The target is a dioxygenase from Gammaproteobacteria.

Target sequence: MSTLPADLVDWLQTLMRAERAGARVMLDSLRQTDEPAVRRRLELLHQGEADSCRHLRACLERLGVQPDTGIGDFHASAMAIEDLELRFDFIGRGQRWVARQIRQRLPEIEAPWLREELQAVLRLHEDGEA

Starting binder sequence: QGFDPARLAESFERIRQRMAAVLERVSDPKEALRQLLALDDERDAVARRFGLRLFLAFLADGRDDDEAEARAIFARYEARFDGYFDAAIARFRR

A model of the two together, with the target as the first chain:
């Protein structure tokens, strides 16, 4: 493997924290709107974040590591934006960041099972971008 | 044809200068963040070209000699862009 296990684990934990933060932002945003179309969009986005978390958890567990409980500053930053449309755009920046992280590292990842899990996360973020 | 770290750095620096100018000139927090997010879309387009090149190099079973330098440029500018977003978000808490 071309990367150290600790570096890979730290990177996966960072992605997991980002996805957990995004999922939390979607849930908290649902409490702030009654508009049916906006609620449906938030529910779909939350499902995508939850699916990403599941893939990343599987990666960490297969590497023998428990996901940490950190959520980071992204949640507080997103929730400070009261305008929901602007908050959605800010969340999109976070989703692009995750996609960028995966695209840049995939060439270094040799284990087929890990590539498959990361590609699944990437697809969830590329679909959201389209 | 190797990846050109100087062109990556030039593209990121141009975008950085525009982000800094937004924070300097635009006082409305919503408008400043909106403009930063539009500039982040441009930054992502640059980043995708870099990621695509790394992927193509992997498929060719080779490595770019400039890869480490490009990754360092990427990390340095990511930190700068994050700082501008932190500053913009701080305006909503005032």
């Amino acid at each position: 493997m071309s990367t150290l296990p600790a570096d890979l684990v730290d990177w996966l934990q960072t992605l997991m924290r980002a996805e957990r933060a995004g999922a939390r932002v979607m849930l908290d945003s649902l409490r702030q709107t009654d508009e049916p179309a906006v609620r449906r969009r938030l529910e779909l986005l939350h499902q995508g974040e939850a699916d990403s978390c599941r893939h990343l958890r599987a990666c960490l567990e297969r590497l023998g590591v428990q996901p940490d409980t950190g959520i980071g500053d992204f949640h507080a930053s997103a929730m400070a934006i009261e305008d929901l449309e602007l908050r959605f755009d800010f969340i999109g920046r976070g989703q692009r960041w995750v996609a960028r992280q995966i695209r840049q590292r995939l060439p270094e990842i040799e284990a087929p099972w890990l590539r498959e899990e990361l590609q699944a996360v990437l697809r969830l973020h590329e679909d959201g971008e389209a | 044809q190797g990846f050109d770290p100087a062109r990556l750095a030039e593209s990121f620096e141009r975008i950085r200068q525009r982000m800094a100018a937004v924070l300097e000139r635009v006082s409305d927090p919503k408008e400043a963040l909106r403009q930063l997010l539009a500039l982040d879309d441009e930054r992502d387009a640059v980043a995708r070209r870099f990621g695509l090149r790394l992927f193509l190099a992997f498929l060719a079973d080779g490595r770019d000699d400039d890869e480490a330098e490009a990754r360092a440029i990427f990390a340095r500018y990511e930190a700068r862009f994050d700082g501008y977003f932190d500053a913009a978000i701080a305006r909503f808490r005032r």

All structures and binding outcomes here are computed, and none is measured.

## Along helix 3

What do Glu78→Tyr, Ile89→Asn and Arg93→Leu do to the starting binder, our first reference? Predicted affinity is much lower, and no reliable pose emerges. In the reference, Glu78 pairs with target Arg100, Ile89 packs against target Ser77, Ile81 and Phe90, and binder Arg93 hydrogen-bonds to the backbone of target Ala76. Any of these losses could matter.

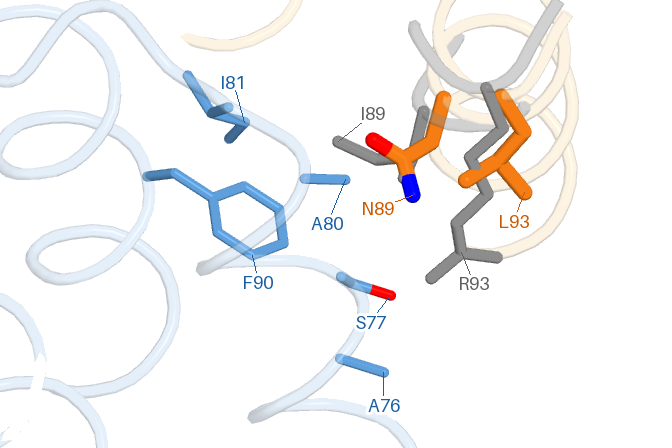
Ile89→Asn and Arg93→Leu overlaid on the reference pose, with old side chains gray, new ones orange, and target Ala76, Ser77, Ala80, Ile81 and Phe90 blue. Each close-up shows one of several predicted models, with close polar atoms joined by dashes; the discussion ignores those that don't recur across predictions.

## Positions 33, 48 and 93

What about Leu33→Phe, Arg48→Lys and Arg93→Leu? This variant has much lower predicted affinity. Phe33 keeps target Ile81 and Leu86 and adds Phe90, but binder Leu37 and Ile89 lose some packing, suggesting that the ring displaces its neighbours. Position 48 also loses its salt bridge to target Glu129, and Leu93 cannot make arginine's hydrogen bond.

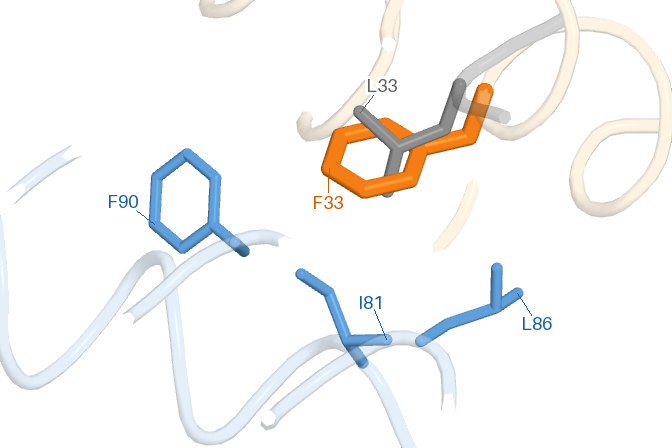
Leu33→Phe with target Ile81, Leu86 and Phe90.

## Shorter side chains

How does the binder respond to Lys30→Asn, Leu33→Ala and Glu78→Val? Predicted affinity falls far below the reference, with no dependable pose. Lys30 and Glu78 supply the reference's salt bridges to target Asp83 and Arg100, while Leu33 covers target Ile81 and Leu86. The replacements probably lack the charge and reach for these jobs.

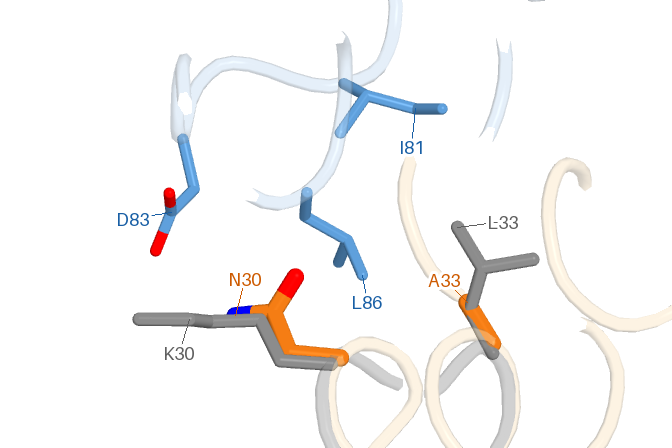
Lys30→Asn and Leu33→Ala on the reference pose, with target Ile81, Asp83 and Leu86.

## Related side chains

Do Leu54→Val, Phe74→Tyr and Glu78→Asp make a difference? They give lower predicted affinity. Tyr74 still rests on target Gln104, and Val54 gives up only a faint touch on target Pro107. The likeliest cost is at Asp78, which keeps the charge but, one carbon shorter, loses the salt bridge to target Arg100.

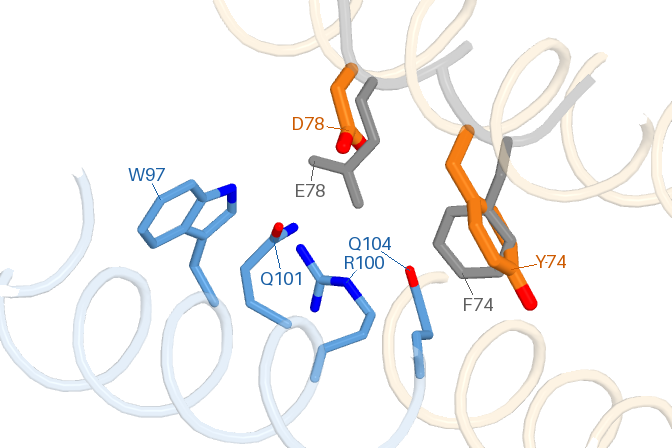
Glu78→Asp and Phe74→Tyr with target Trp97, Arg100, Gln101 and Gln104.

## Positions 54, 74 and 81

What follows from Leu54→Arg, Phe74→Ala and Phe81→Leu? Predicted affinity is lower. Arg54 finds no steady partner, and position 81 only grazes target Arg93 before and after. Ala74 loses the ring's packing on target Gln104, a plausible cause, even though binder Arg71 now packs there.

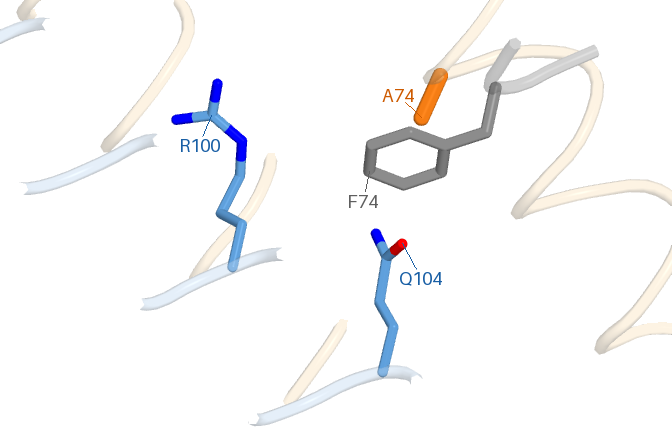
Phe74→Ala with target Arg100 and Gln104.

## The end of helix 3

What does the binder's Arg93→Trp do alone? It leaves predicted affinity much lower and the pose uncertain. Flexible arginine reaches the backbone of target Ala76, whereas tryptophan is broad and rigid. Poor fit may matter as much as the hydrogen bond, but the contacts cannot tell us.

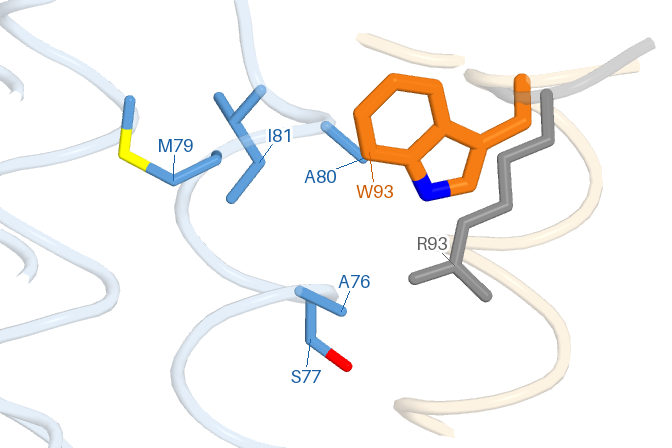
Arg93→Trp on the reference pose, with target Ala76, Ser77, Met79, Ala80 and Ile81.

## The ring at 85

How does Phe85→Trp fare? Its predicted affinity is lower. Both rings pack against target Phe90 and Arg93, but with tryptophan, binder Asp40 and Asp82 lose their salt bridges to that arginine. The larger ring seems to disturb the surrounding charge pairs.

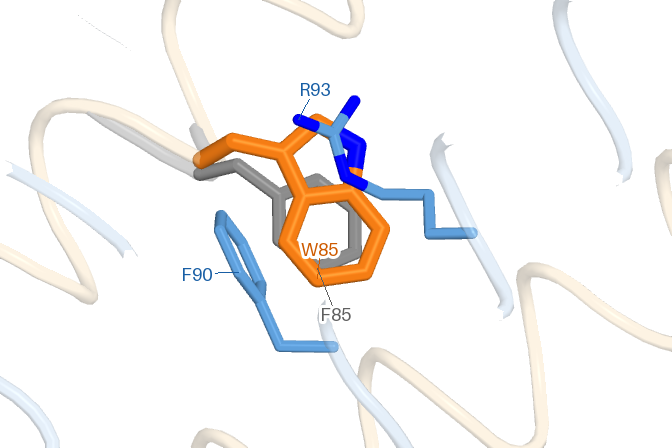
Phe85→Trp with target Phe90 and Arg93.

## Position 37

What happens with Leu37→Ser on helix 2? Much lower predicted affinity results, without a trustworthy pose. Leucine lies against target Asp89, Phe90 and Arg93. Small, polar serine presumably leaves that surface uncovered, and this single substitution marks the leucine as a likely anchor.

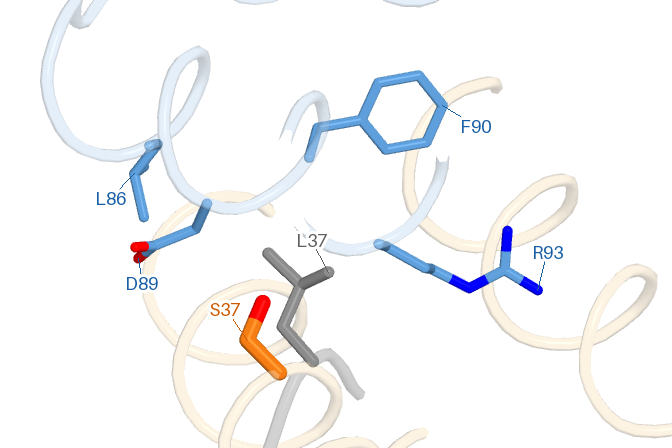
Leu37→Ser with target Leu86, Asp89, Phe90 and Arg93.

## Position 47

And what of Ala47→Ser? Predicted affinity is higher, and this variant becomes the reference. Serine packs against target Arg100 just as alanine does. Elsewhere, binder Leu54 settles onto target Gln104, binder Phe85 leaves target Phe90, and binder Asp44 nears the like-charged target Glu129. These mixed shifts do not clearly explain the gain.

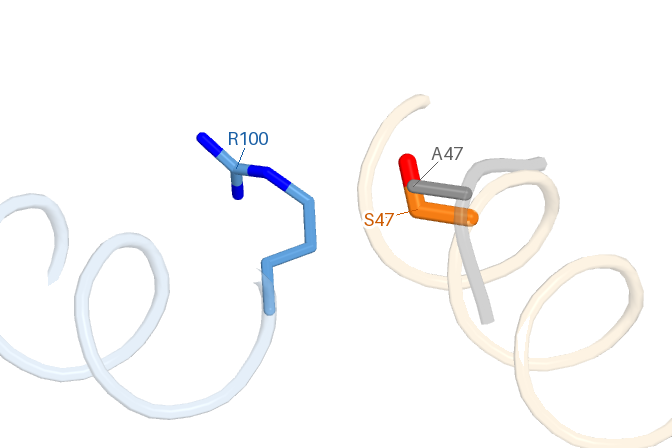
Ala47→Ser with target Arg100.

## Positions 48, 54 and 78

Where do Arg48→Met, Leu54→Arg and Glu78→Gln take the new reference? They take its predicted affinity lower. Met48 still packs on target Arg103 but cannot pair with target Glu129, and Arg54 only brushes target Gln104. Gln78 trades a salt bridge to target Arg100 for a hydrogen bond and loses its bond to target Trp97, so the missing negative charge may contribute.

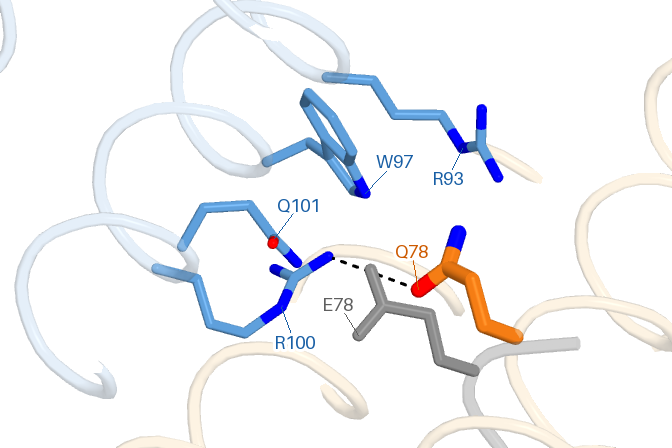
Glu78→Gln with target Arg93, Trp97, Arg100 and Gln101.

## Around target Arg93

Suppose we combine Arg34→Ile, Asp40→Phe and Phe85→Gln? Predicted affinity is far lower, and the binder cannot be placed reliably. Arg34 hardly meets target Leu86, so the other two are the stronger suspects. Phenylalanine cannot reproduce Asp40's salt bridges to target Arg93 and Arg96, and glutamine removes the ring lying against that same Arg93.

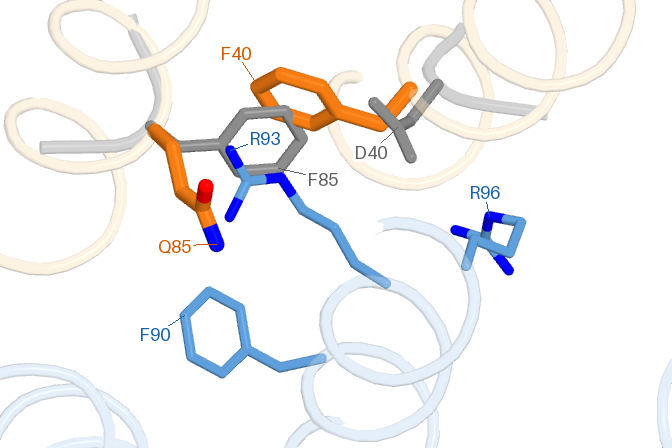
Asp40→Phe and Phe85→Gln on the reference pose, with target Phe90, Arg93 and Arg96.

## Two leucines and a phenylalanine

What comes of Leu33→Tyr, Leu37→His and Phe92→Lys? The variant shows much lower predicted affinity and no convincing pose. In the reference, the leucines cover target Ile81, Leu86 and Phe90, and Phe92 rests on target Ala80. All three replacements bring polar groups to this largely nonpolar surface, where burial would probably be costly.

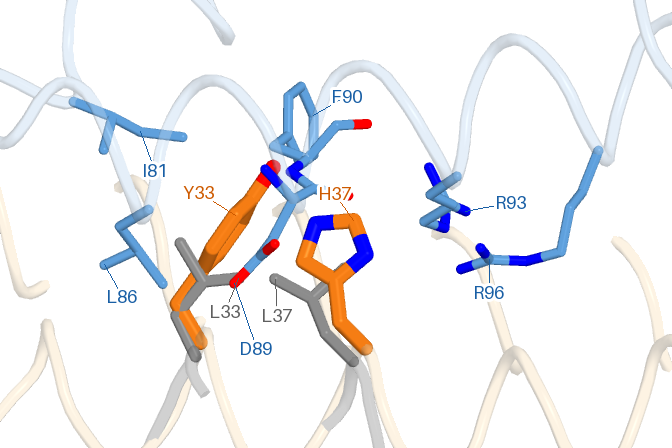
Leu37→His and Leu33→Tyr on the reference pose, with target Ile81, Leu86, Asp89, Phe90 and Arg93.

## Positions 34, 54 and 85

How do Arg34→Asn, Leu54→Phe and Phe85→Asn work together? Predicted affinity ends up much lower, with the pose unresolved. Arg34 has little contact to lose. Phe54 may crowd target Gln104, where leucine fits, and Asn85 may cover too little of target Arg93, but we cannot separate these effects.

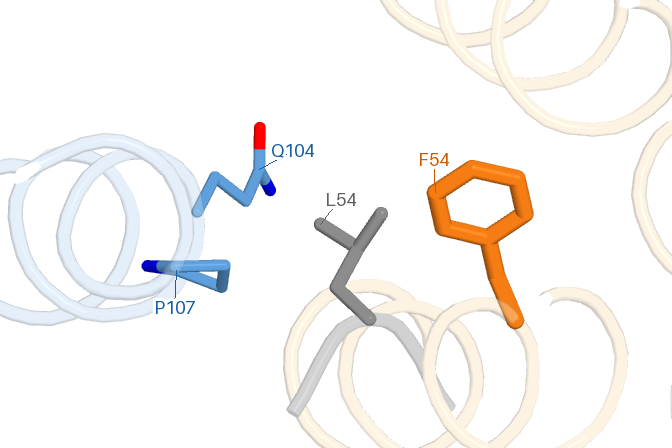
Leu54→Phe on the reference pose, with target Gln104 and Pro107.

## Positions 43, 51 and 67

What is the effect of Arg43→Phe, Gly51→Asp and Glu67→Ile? Predicted affinity is higher, so all three join Ser47 in the reference. Arg43 sits near the like charges of target Arg93 and Arg100, whereas Phe43 packs against Arg100. Asp51 adds a salt bridge to target Arg103 and a hydrogen bond to target Gln104, where glycine has no steady contact. Binder Asp44 now pairs with that Arg103 too, though binder Asp41 loses its bridge to target Arg96.

Position 67 makes no steady contact either way. A better match to the target's positive charge is a reasonable inference, but no single substitution can claim the credit.

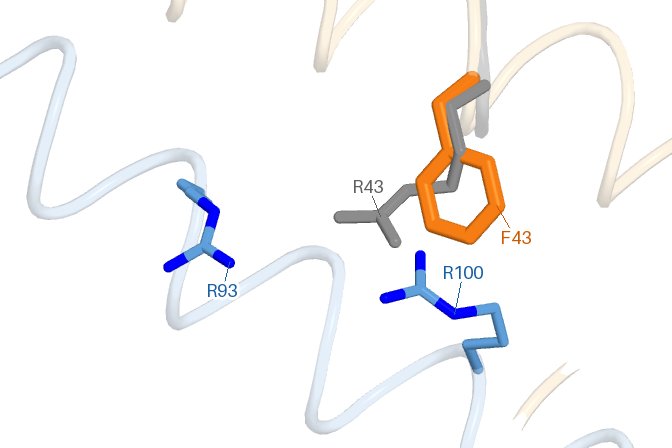
Arg43→Phe with target Arg93 and Arg100.

## Positions 32, 41 and 90

Do Ala32→Val, Asp41→Arg and Ala90→Glu shift the balance? Predicted affinity is about the same, and the reference stays. Binder positions 32 and 90 have no lasting target contact. Arg41 packs against target Arg96, which aspartate only skims, so added packing may offset repulsion. Binder Arg93 also loses its hydrogen bond to target Ala76, at no evident net cost.

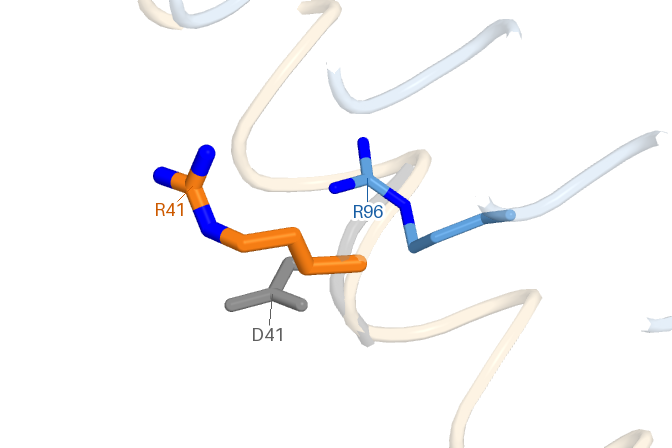
Asp41→Arg with target Arg96.

## Charge at 48

What does reversing a charge with Arg48→Glu do? It leaves predicted affinity essentially unchanged, so Arg48 is kept. Arginine pairs with target Glu126 while lying against the like-charged target Arg103. Glutamate pairs with that Arg103 instead, apparently an even exchange.

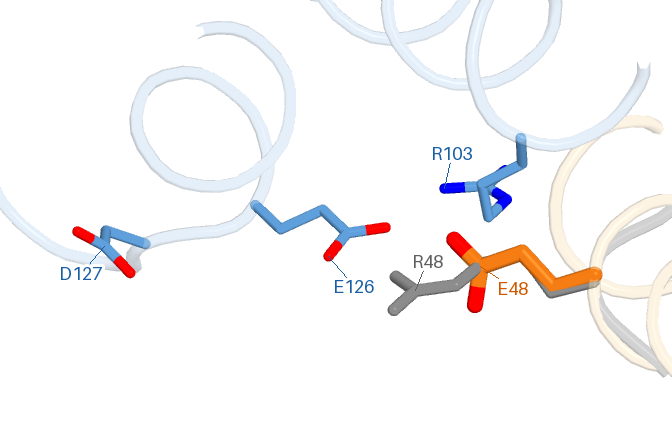
Arg48→Glu with target Arg103, Glu126 and Asp127.

## Position 89

How does Ile89→His compare? Predicted affinity comes out lower. Histidine keeps target Ser77 and Ile81 and reaches target Phe90, but binder Phe85 loses Phe90 and binder Arg93 loses its bond to target Ala76. A flat, polar ring probably suits this spot less well than a branched hydrocarbon.

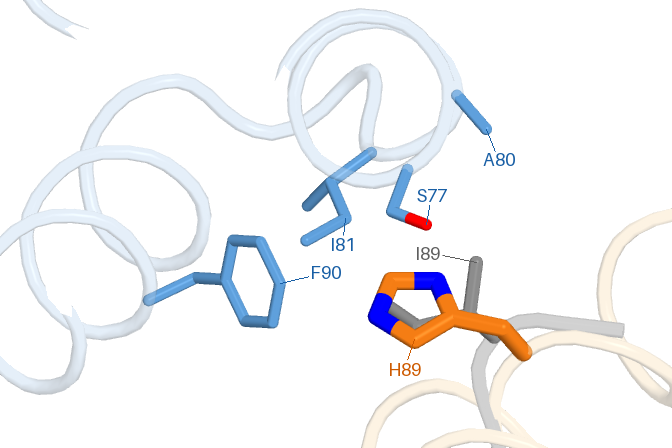
Ile89→His with target Ser77, Ala80, Ile81 and Phe90.

## Position 90

Does the binder's Ala90→Glu matter by itself? Predicted affinity is about level with the reference, which is retained. Neither side chain makes steady contact with the target, so the new charge seems to have nothing to act on.

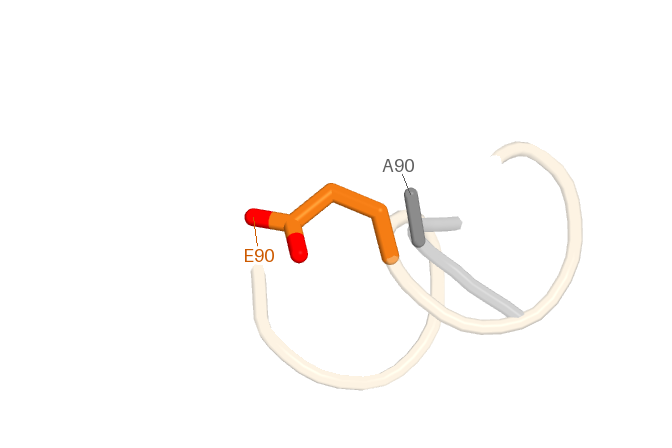
Ala90→Glu, with no target residue close enough to draw.

## Positions 41, 45 and 74

What do Asp41→Arg, Ala45→Val and Phe74→Trp bring? Predicted affinity hardly moves, and none is carried forward. Arg41 again packs against the like-charged target Arg96, and Val45, like alanine, has no steady partner. Trp74 loses target Arg100 but keeps Gln104, suggesting room for another aromatic ring here.

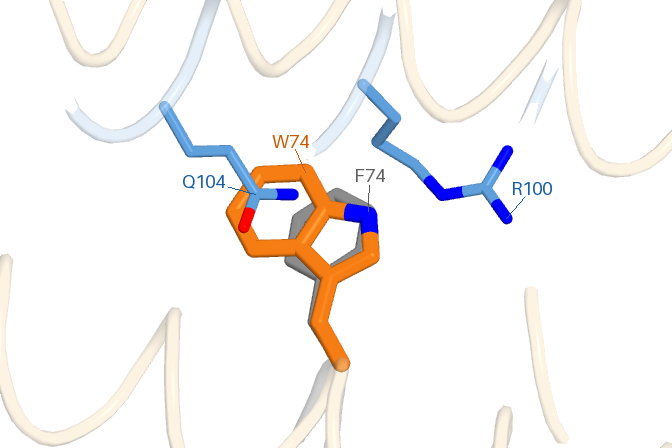
Phe74→Trp with target Arg100 and Gln104.

## What the target asks of a binder

The best design carries Arg43→Phe, Ala47→Ser, Gly51→Asp and Glu67→Ile. Its predicted affinity is higher than the starting binder's, and its interface is modelled with confidence.

Final binder sequence: QGFDPARLAESFERIRQRMAAVLERVSDPKEALRQLLALDDEFDAVSRRFDLRLFLAFLADGRDDDIAEARAIFARYEARFDGYFDAAIARFRR

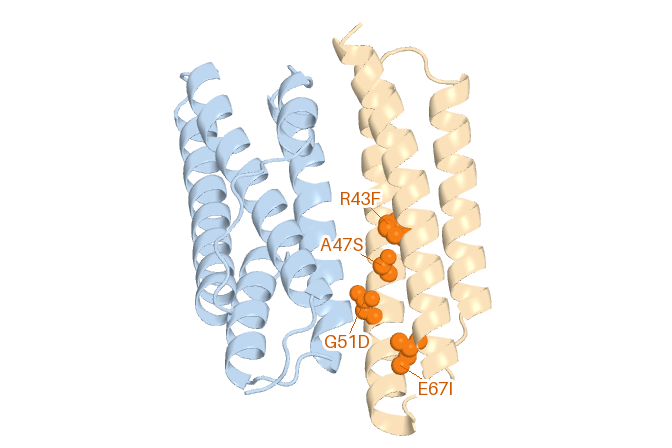
The final complex, with the target pale blue, the binder pale orange and side chains that differ from the start as orange spheres.

The predictions favor closely fitting nonpolar side chains over target Ala80, Ile81, Leu86 and Phe90, supplied by binder Leu33, Leu37, Phe85, Ile89 and Phe92. Single substitutions argue against serine at 37, tryptophan at 85 and histidine at 89. At the edges of this patch, they favor keeping binder Arg93 beside target Ala76 and, less certainly, binder Lys30 beside target Asp83.

Along target Arg93, Arg96, Arg100 and Arg103, the predictions favor acids that reach their partners: binder Asp40, Asp44, Asp51, Glu78 and Asp82. Aromatic rings at binder positions 43 and 74 add packing on target Arg100 and Gln104, and Ser47 is favored for reasons that remain unclear. Every variant that replaces Glu78 has lower predicted affinity, though always alongside other substitutions.

Binder positions 41, 48 and 90 appear to tolerate a change of charge. Elsewhere, the predictions favor preserving the salt bridges to the target's arginines and keeping polar or oversized side chains out of the nonpolar patch.